# Mutating a nanobody against a polyketide synthase carrier domain

The starting design is a 119-residue nanobody with no settled way of sitting on its target, the carrier domain of polyketide synthase 37 from Dictyostelium discoideum. All structures and outcomes here are computed predictions, not laboratory measurements.

Target sequence: FDNDFYTKSIRGMLCDILELKDKDLNNTVSFSDYGLDSLLSSELSNTIQKNFSILIPSLTLVDNSTINSTVELIKNKL

Starting nanobody: QGQLVESGGGLVQPGGSLRLSCADAGSTFGIGLMAWYRQAPGKERELVARILSTGVTDYADFVKGRFTISRDNAKSTLYLQMNSLKPEDTAMYYCARLESDGYNPYAYWGQGTRVTVSA

Modelled complex:
Amino acid sequence: FDNDFYTKSIRGMLCDILELKDKDLNNTVSFSDYGLDSLLSSELSNTIQKNFSILIPSLTLVDNSTINSTVELIKNKL
Amino acid sequence: QGQLVESGGGLVQPGGSLRLSCADAGSTFGIGLMAWYRQAPGKERELVARILSTGVTDYADFVKGRFTISRDNAKSTLYLQMNSLKPEDTAMYYCARLESDGYNPYAYWGQGTRVTVSA
Repeated sequence: FDNDFYTKSIRGMLCDILELKDKDLNNTVSFSDYGLDSLLSSELSNTIQKNFSILIPSLTLVDNSTINSTVELIKNKL
Repeated sequence: QGQLVESGGGLVQPGGSLRLSCADAGSTFGIGLMAWYRQAPGKERELVARILSTGVTDYADFVKGRFTISRDNAKSTLYLQMNSLKPEDTAMYYCARLESDGYNPYAYWGQGTRVTVSA
């Protein structure tokens, strides 16, 4: 299996929600620097919950979360 | 009877192709992670491929580009296209929808469809 599956999953969700290209994402940049606000963070939280059954509060995502920190959180809950 | 019904299995020669289908009669198709598993006689059930609601996919190393998982949300159907089949692919194949509380993933699947690869 691909060791980057969770990273690819979160990157894909961001591309869909923020209408970005994968090539424009950096795993260490905060979601808010890509324009994730409180409204869009609820959508991201919901998509993560539906796919991984893990609740990450939308406030956590809009506050300094990154692709890497979100992947770490998901892996620690598994 | 479960929400997931697999079909499309059968007997095929080595090098042949099959397309497995999984109909989800429930109302939650397309929402979450879905997967194909297989179990050969005398072996443990193993994950073959998985696909997120976003379309992101992942494959077991033994697939080596031979299988393709896909989903059609309009038809509530999950697919597994299997090409270049080998005798070691002989198994019962199960469609699964994963349910999890974050610590204890819980897969639900049906009766499966049999794939036999032999000369």

Residues are numbered sequentially along each chain, not by an antibody scheme. Each step mutates the template, meaning the best design so far, and is compared with it. CDR1, CDR2 and CDR3 are the nanobody's binding loops.

## Step 1: R50V

Q: The binder's Arg50, in CDR2, has no reliable contacts in the starting design. What happens when it becomes a small, branched valine?

A: Computed binding goes down. The variant's position is also uncertain, so contacts cannot explain the drop.

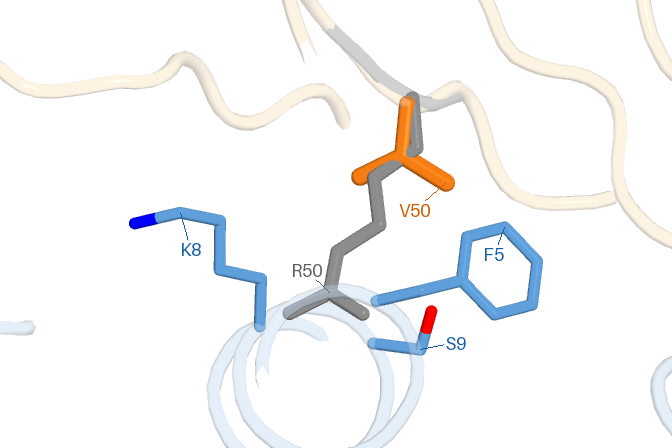
R50V with the old binder laid onto the new pose, showing the old side chain in gray, the new one in orange and target Phe5, Lys8 and Ser9 in blue. Here and below, any dashes link polar atoms that lie close in one sampled model; a bond that most other predictions lack is treated as absent in the text.

## Step 2: S100L

Q: What if the binder's polar Ser100, in CDR3 and without a clear partner, becomes hydrophobic leucine?

A: The modelled interaction is about the same. The nanobody still has no definite placement, and serine stays.

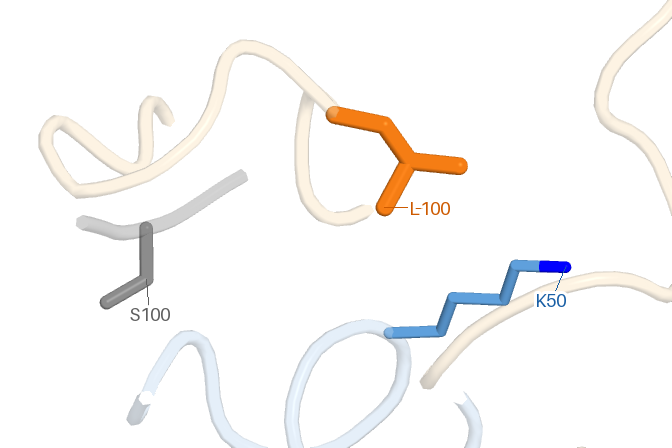
S100L with target Lys50, the old binder laid onto the new pose.

## Step 3: D58F

Q: The contacts of the binder's Asp58, in CDR2, are likewise unresolved. How does an aromatic phenylalanine compare with this acid?

A: It weakens the modelled interaction, with no dependable structure to show why.

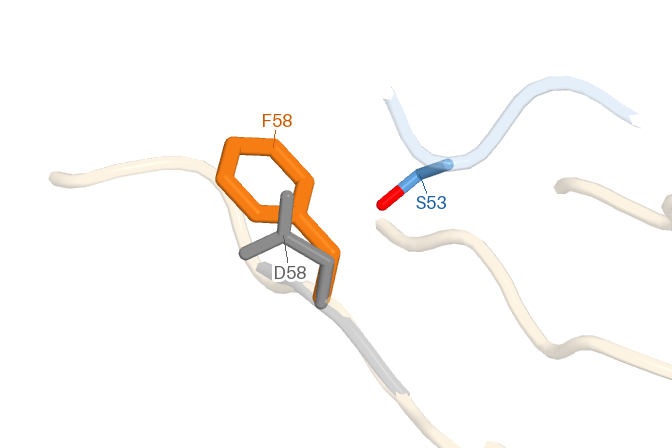
D58F with target Ser53, the old binder laid onto the new pose.

## Step 4: L33F

Q: In CDR1, the binder's Leu33 also lacks an assignable partner. What does the larger phenylalanine do here?

A: Computed binding falls. Neither design docks convincingly, so the cause stays open and the starting design remains the template.

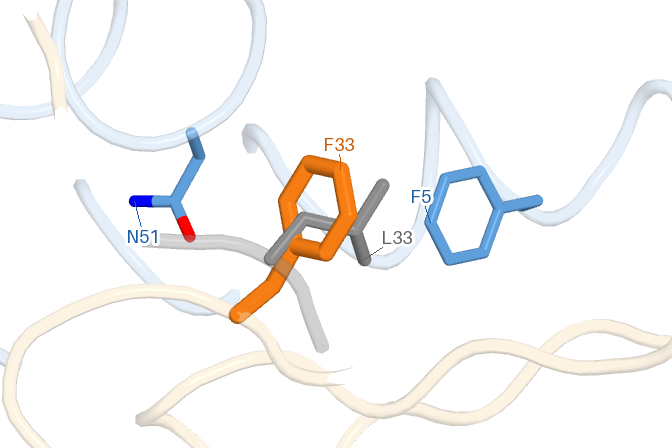
L33F with target Phe5 and Asn51.

## Step 5: I31D+L52I

Q: The binder's Ile31 in CDR1 becomes aspartate, and its Leu52 in CDR2 becomes isoleucine. Neither has defined contacts beforehand. How does the pair fare?

A: Computed binding goes up sharply, and this becomes the template. The nanobody now has a well-defined position. Its Asp31 forms a salt bridge with target Lys50, while its Ile52 nestles against target Phe5, Ser9, Asn51 and Phe52.

A charge pair and a fitted hydrophobic contact plausibly anchor the loops on the target's helices. Because the mutations arrive together, neither can take the credit alone.

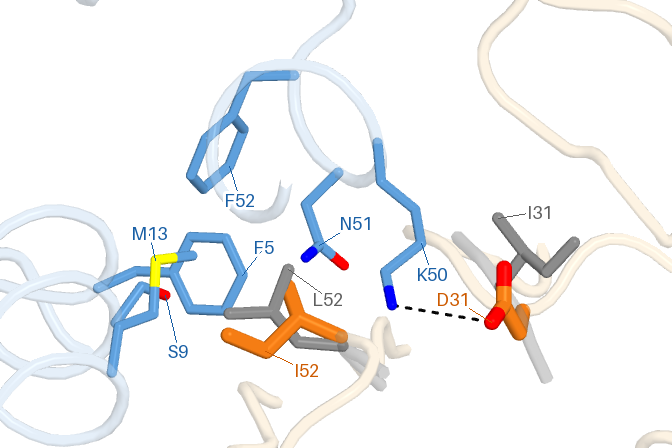
I31D+L52I with target Phe5, Ser9, Met13, Lys50, Asn51 and Phe52.

## Step 6: D58R

Q: The binder's Asp58 now rests against target Phe1, Asp2 and Phe5. It hydrogen-bonds to the backbone of Asp2 while lying near that residue's negative charge. What does a positive arginine do?

A: The modelled interaction gets much weaker, and the defined placement is lost. Reversing the charge might ease repulsion, but aspartate's short reach and backbone hydrogen bond probably matter more.

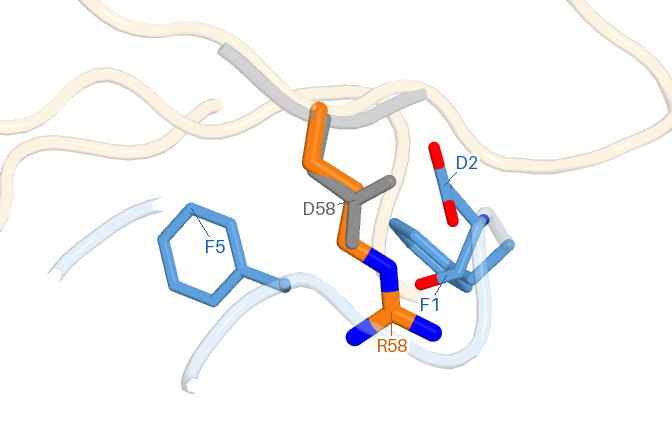
D58R with target Phe1, Asp2 and Phe5, the variant laid onto the earlier design's pose.

## Step 7: R50F

Q: The binder's Arg50 lies against target Phe5. What if phenylalanine faces that ring instead?

A: Computed binding drops steeply, and the nanobody can no longer be placed reliably. Arginine is flexible, with a flat, charged tip that can interact well with aromatic rings. A rigid phenylalanine may be unable to reproduce that fit.

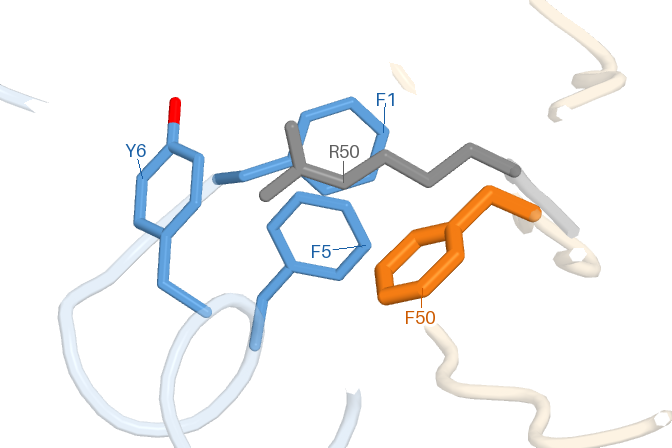
R50F with target Phe1, Phe5 and Tyr6.

## Step 8: L33Y

Q: The binder's Leu33 touches target Phe5, Asn51 and Phe52, and its backbone hydrogen-bonds to Asn51. How does tyrosine compare?

A: Computed binding is essentially unchanged, so the template keeps leucine. Tyrosine makes the same contacts, while the binder's Val56 loses touch with target Ser9. The ring and hydroxyl seem to add little.

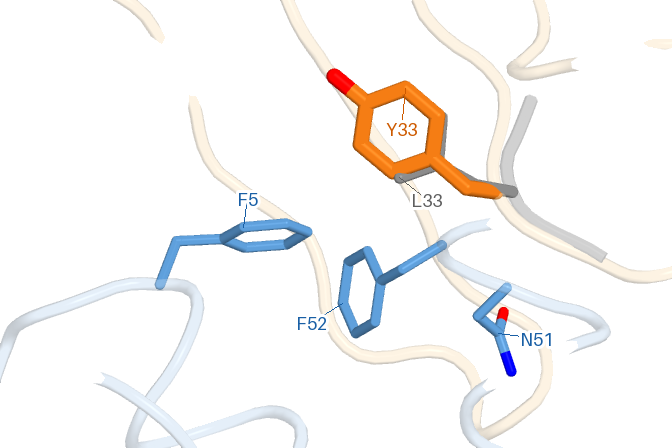
L33Y with target Phe5, Asn51 and Phe52.

## Step 9: L33Q

Q: What if the binder's Leu33, still against target Phe5, Asn51 and Phe52, becomes polar glutamine?

A: The modelled interaction gets stronger, and L33Q joins the template. Gln33 keeps the backbone hydrogen bond to target Asn51 and adds one from its side chain to that residue's backbone.

It gives up the contacts with target Phe5 and Phe52, and the binder's Val56 and Pro105 part from target Ser9 and Leu78, respectively. The new hydrogen bond probably outweighs these losses. It may also help that the binder's Asp58 no longer sits close to the charge of target Asp2.

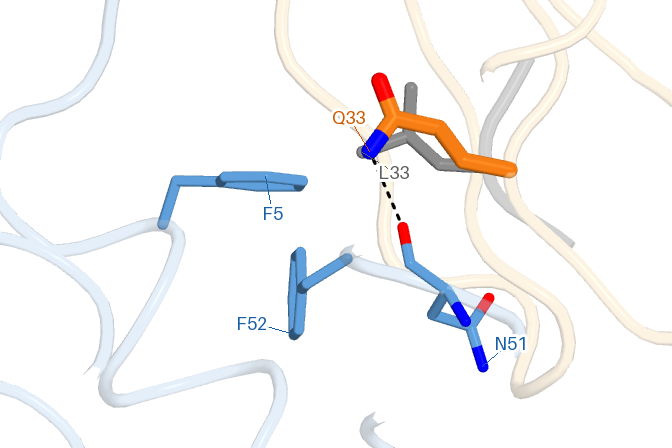
L33Q with target Phe5, Asn51 and Phe52.

## Step 10: R50S

Q: The binder's Arg50 still leans on target Phe5. What comes of swapping it for serine?

A: Computed binding goes far down. Serine only grazes Phe5, the binder's Thr54 loses target Met13, and its Asp58 loses both packing and hydrogen bonding with target Asp2. The long arginine may help seat the rest of CDR2.

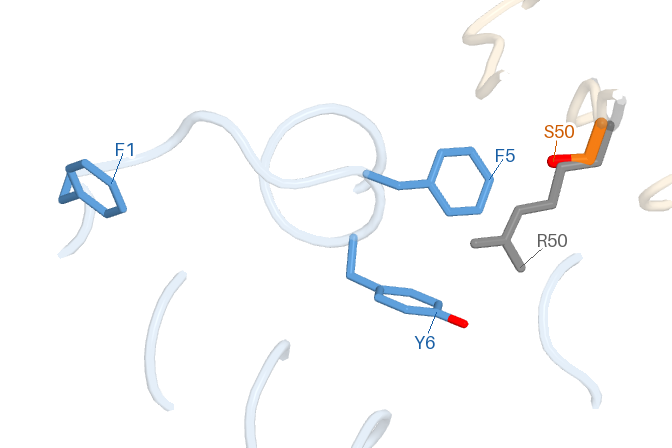
R50S with target Phe1, Phe5 and Tyr6.

## Step 11: S53G+Y59S

Q: In CDR2, the binder's Ser53 hydrogen-bonds to target Asn51 through both backbone and side chain, while its Tyr59 just brushes target Phe1. What happens when they become glycine and serine, respectively?

A: The modelled interaction weakens greatly. Gly53 keeps only the backbone bond, and Ser59 remains marginal to target Phe1. The missing hydroxyl at 53 or a floppier loop could be responsible, though removing the tyrosine may also contribute.

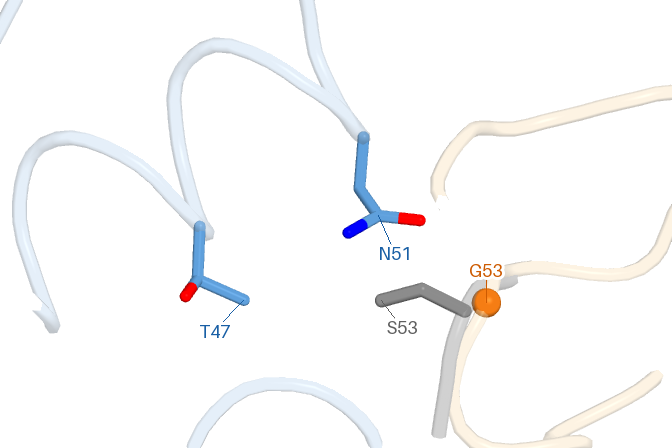
S53G with target Thr47 and Asn51.

## Step 12: S53Q

Q: What if the binder's Ser53, hydrogen-bonded to target Asn51, changes alone to the longer glutamine?

A: Computed binding falls a long way. Both kinds of hydrogen bond to Asn51 persist, so the contacts do not explain the result. The site may simply suit a compact side chain.

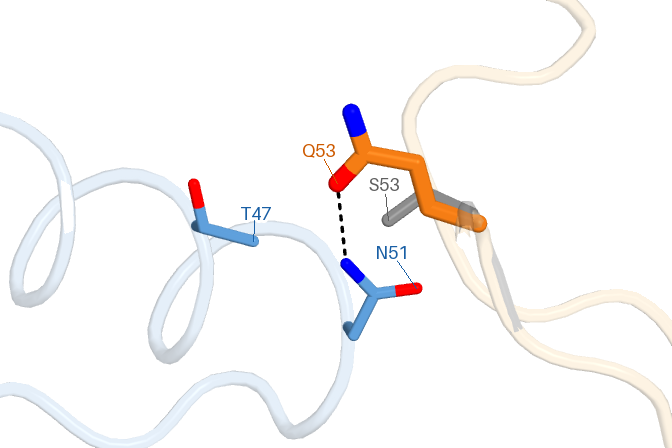
S53Q with target Thr47 and Asn51.

## Step 13: R50V+V56Y

Q: The binder's Arg50 touches target Phe5, and its Val56, also in CDR2, touches target Phe5 and Lys8. How do valine at 50 and tyrosine at 56 fare together?

A: The modelled interaction is much weaker, and the docking becomes uncertain. Losing arginine is a plausible cause given the earlier steps, so tyrosine's own effect is unknown.

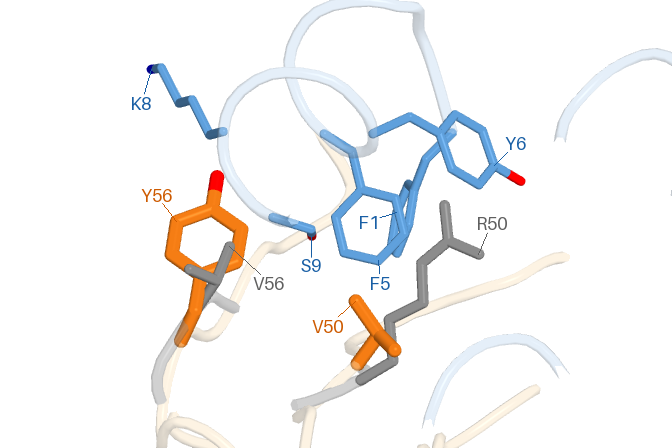
R50V+V56Y with target Phe1, Phe5, Tyr6, Lys8 and Ser9.

## Step 14: G32F+P105R

Q: The binder's Gly32 in CDR1 skims target Lys50 and Asn51, and its Pro105 in CDR3 rests on target Ser53. What do phenylalanine at 32 and arginine at 105 bring?

A: Computed binding goes down. Phe32 meets target Lys50, and Arg105 stays on target Ser53. The binder's Val56 regains target Ser9, and its Ser100 hydrogen-bonds to the backbone of target Gln49.

However, the binder's Gln33, Thr54 and Leu98 lose their packing against target Asn51, Met13 and Phe52, respectively. Together, the larger residues seem to trade useful contacts for less valuable ones.

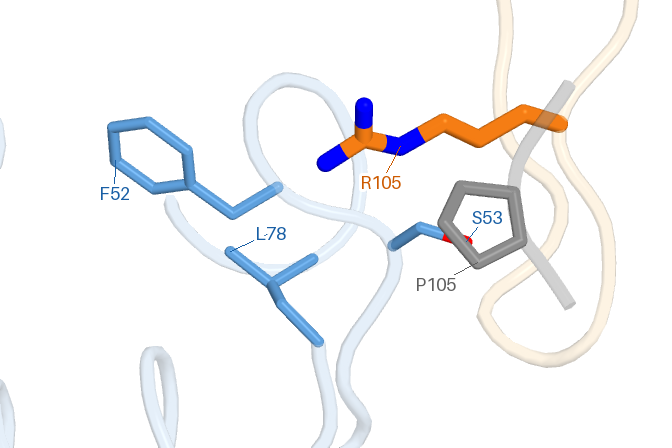
P105R with target Phe52, Ser53 and Leu78.

## Step 15: D58Y

Q: The binder's Asp58 contacts target Phe1, Asp2 and Phe5, with a hydrogen bond to the Asp2 backbone. What does tyrosine do beside these rings?

A: It makes the modelled interaction far weaker. Tyr58 keeps only target Phe5, and the binder's framework residues Leu47, Ala60 and Asp61 all let go of target Phe1. The small aspartate probably helps hold the start of the target chain against the nanobody.

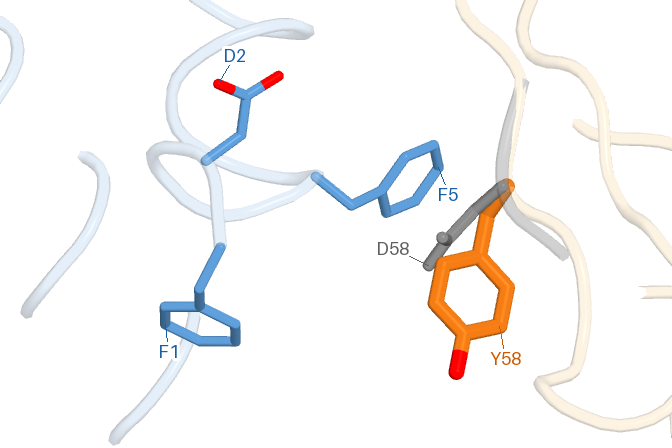
D58Y with target Phe1, Asp2 and Phe5.

## Step 16: T54V

Q: The binder's Thr54, in CDR2, sits against target Met13. Valine has nearly the same shape, with a methyl in place of the hydroxyl. What changes?

A: Computed binding goes up, and T54V enters the template. Val54 touches target Gly12, Met13 and Asp16, and the binder's Val56 again reaches target Ser9. A nonpolar side chain likely settles better beside the methionine, where the glycine leaves room on the helix.

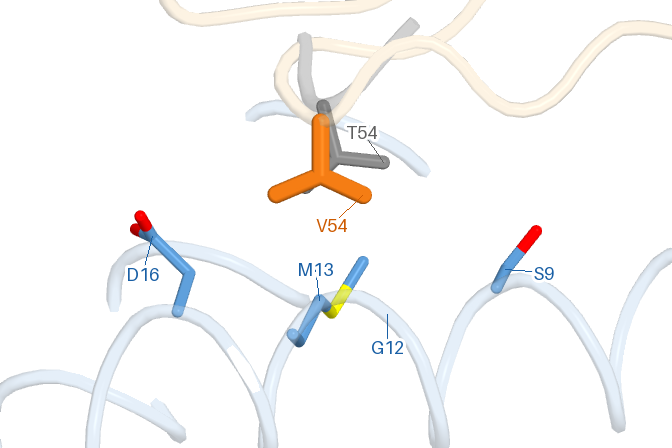
T54V with target Ser9, Gly12, Met13 and Asp16.

## Step 17: R50G

Q: The binder's Arg50 remains against target Phe5. What happens with glycine, which has no side chain?

A: The modelled interaction weakens sharply. Gly50 loses target Phe5 and scarcely reaches target Phe1. The binder's Ala60 and Asp61 detach from Phe1, and its Asp58 comes near the like charge of target Asp2. Again, arginine appears to support the contacts around it.

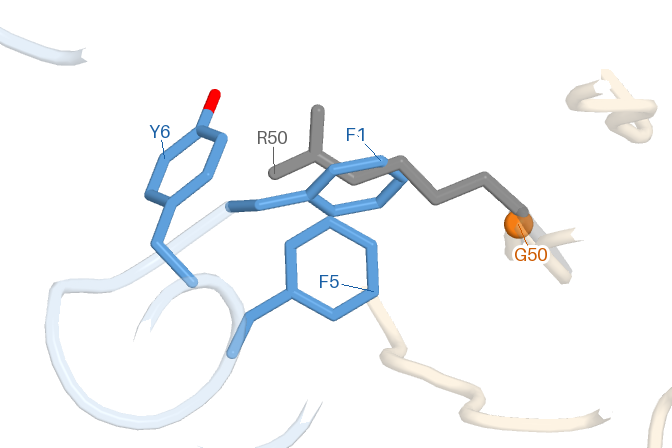
R50G with target Phe1, Phe5 and Tyr6.

## The final design: I31D+L33Q+L52I+T54V

The best design is the template from step 16. Its computed binding is far above that of the start, and its interface is predicted with confidence.

Final sequence: QGQLVESGGGLVQPGGSLRLSCADAGSTFGDGQMAWYRQAPGKERELVARIISVGVTDYADFVKGRFTISRDNAKSTLYLQMNSLKPEDTAMYYCARLESDGYNPYAYWGQGTRVTVSA

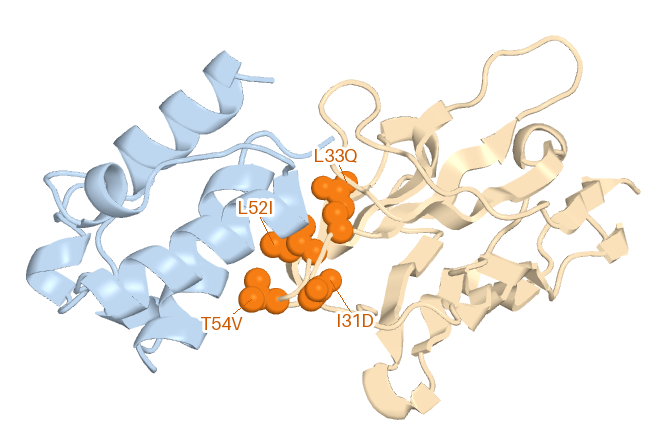
The final complex, with the target pale blue, the binder pale orange and the side chains that differ from the start as orange spheres.

## What this target wants from a binder

The predictions favor an interface carried largely by CDR2. Around target Lys50 and Asn51, they favor polar partners on the binder: an acid at 31 for the salt bridge, glutamine at 33 to reach the backbone, and a small hydrogen-bonding serine at 53.

On the helical surface, they favor compact, branched hydrophobic side chains. The binder's Ile52 meets target Phe5 and Phe52, its Val54 meets target Gly12 and Met13, and its Val56 meets target Phe5, Lys8 and Ser9. From CDR3, Leu98 also covers target Phe52. The evidence for the binder's Asp31 and Ile52 comes only as a pair.

Near the start of the target chain, the predictions favor keeping the binder's Arg50 on target Phe5 and its Asp58 on the backbone of target Asp2, with framework Leu47, Ala60 and Asp61 around target Phe1.

The main things to avoid are replacing the binder's Arg50 or Asp58, where every substitution tried lowers computed binding, and lengthening its Ser53. Although the target site is rich in phenylalanine, no variant that adds an aromatic ring strengthens the modelled interaction.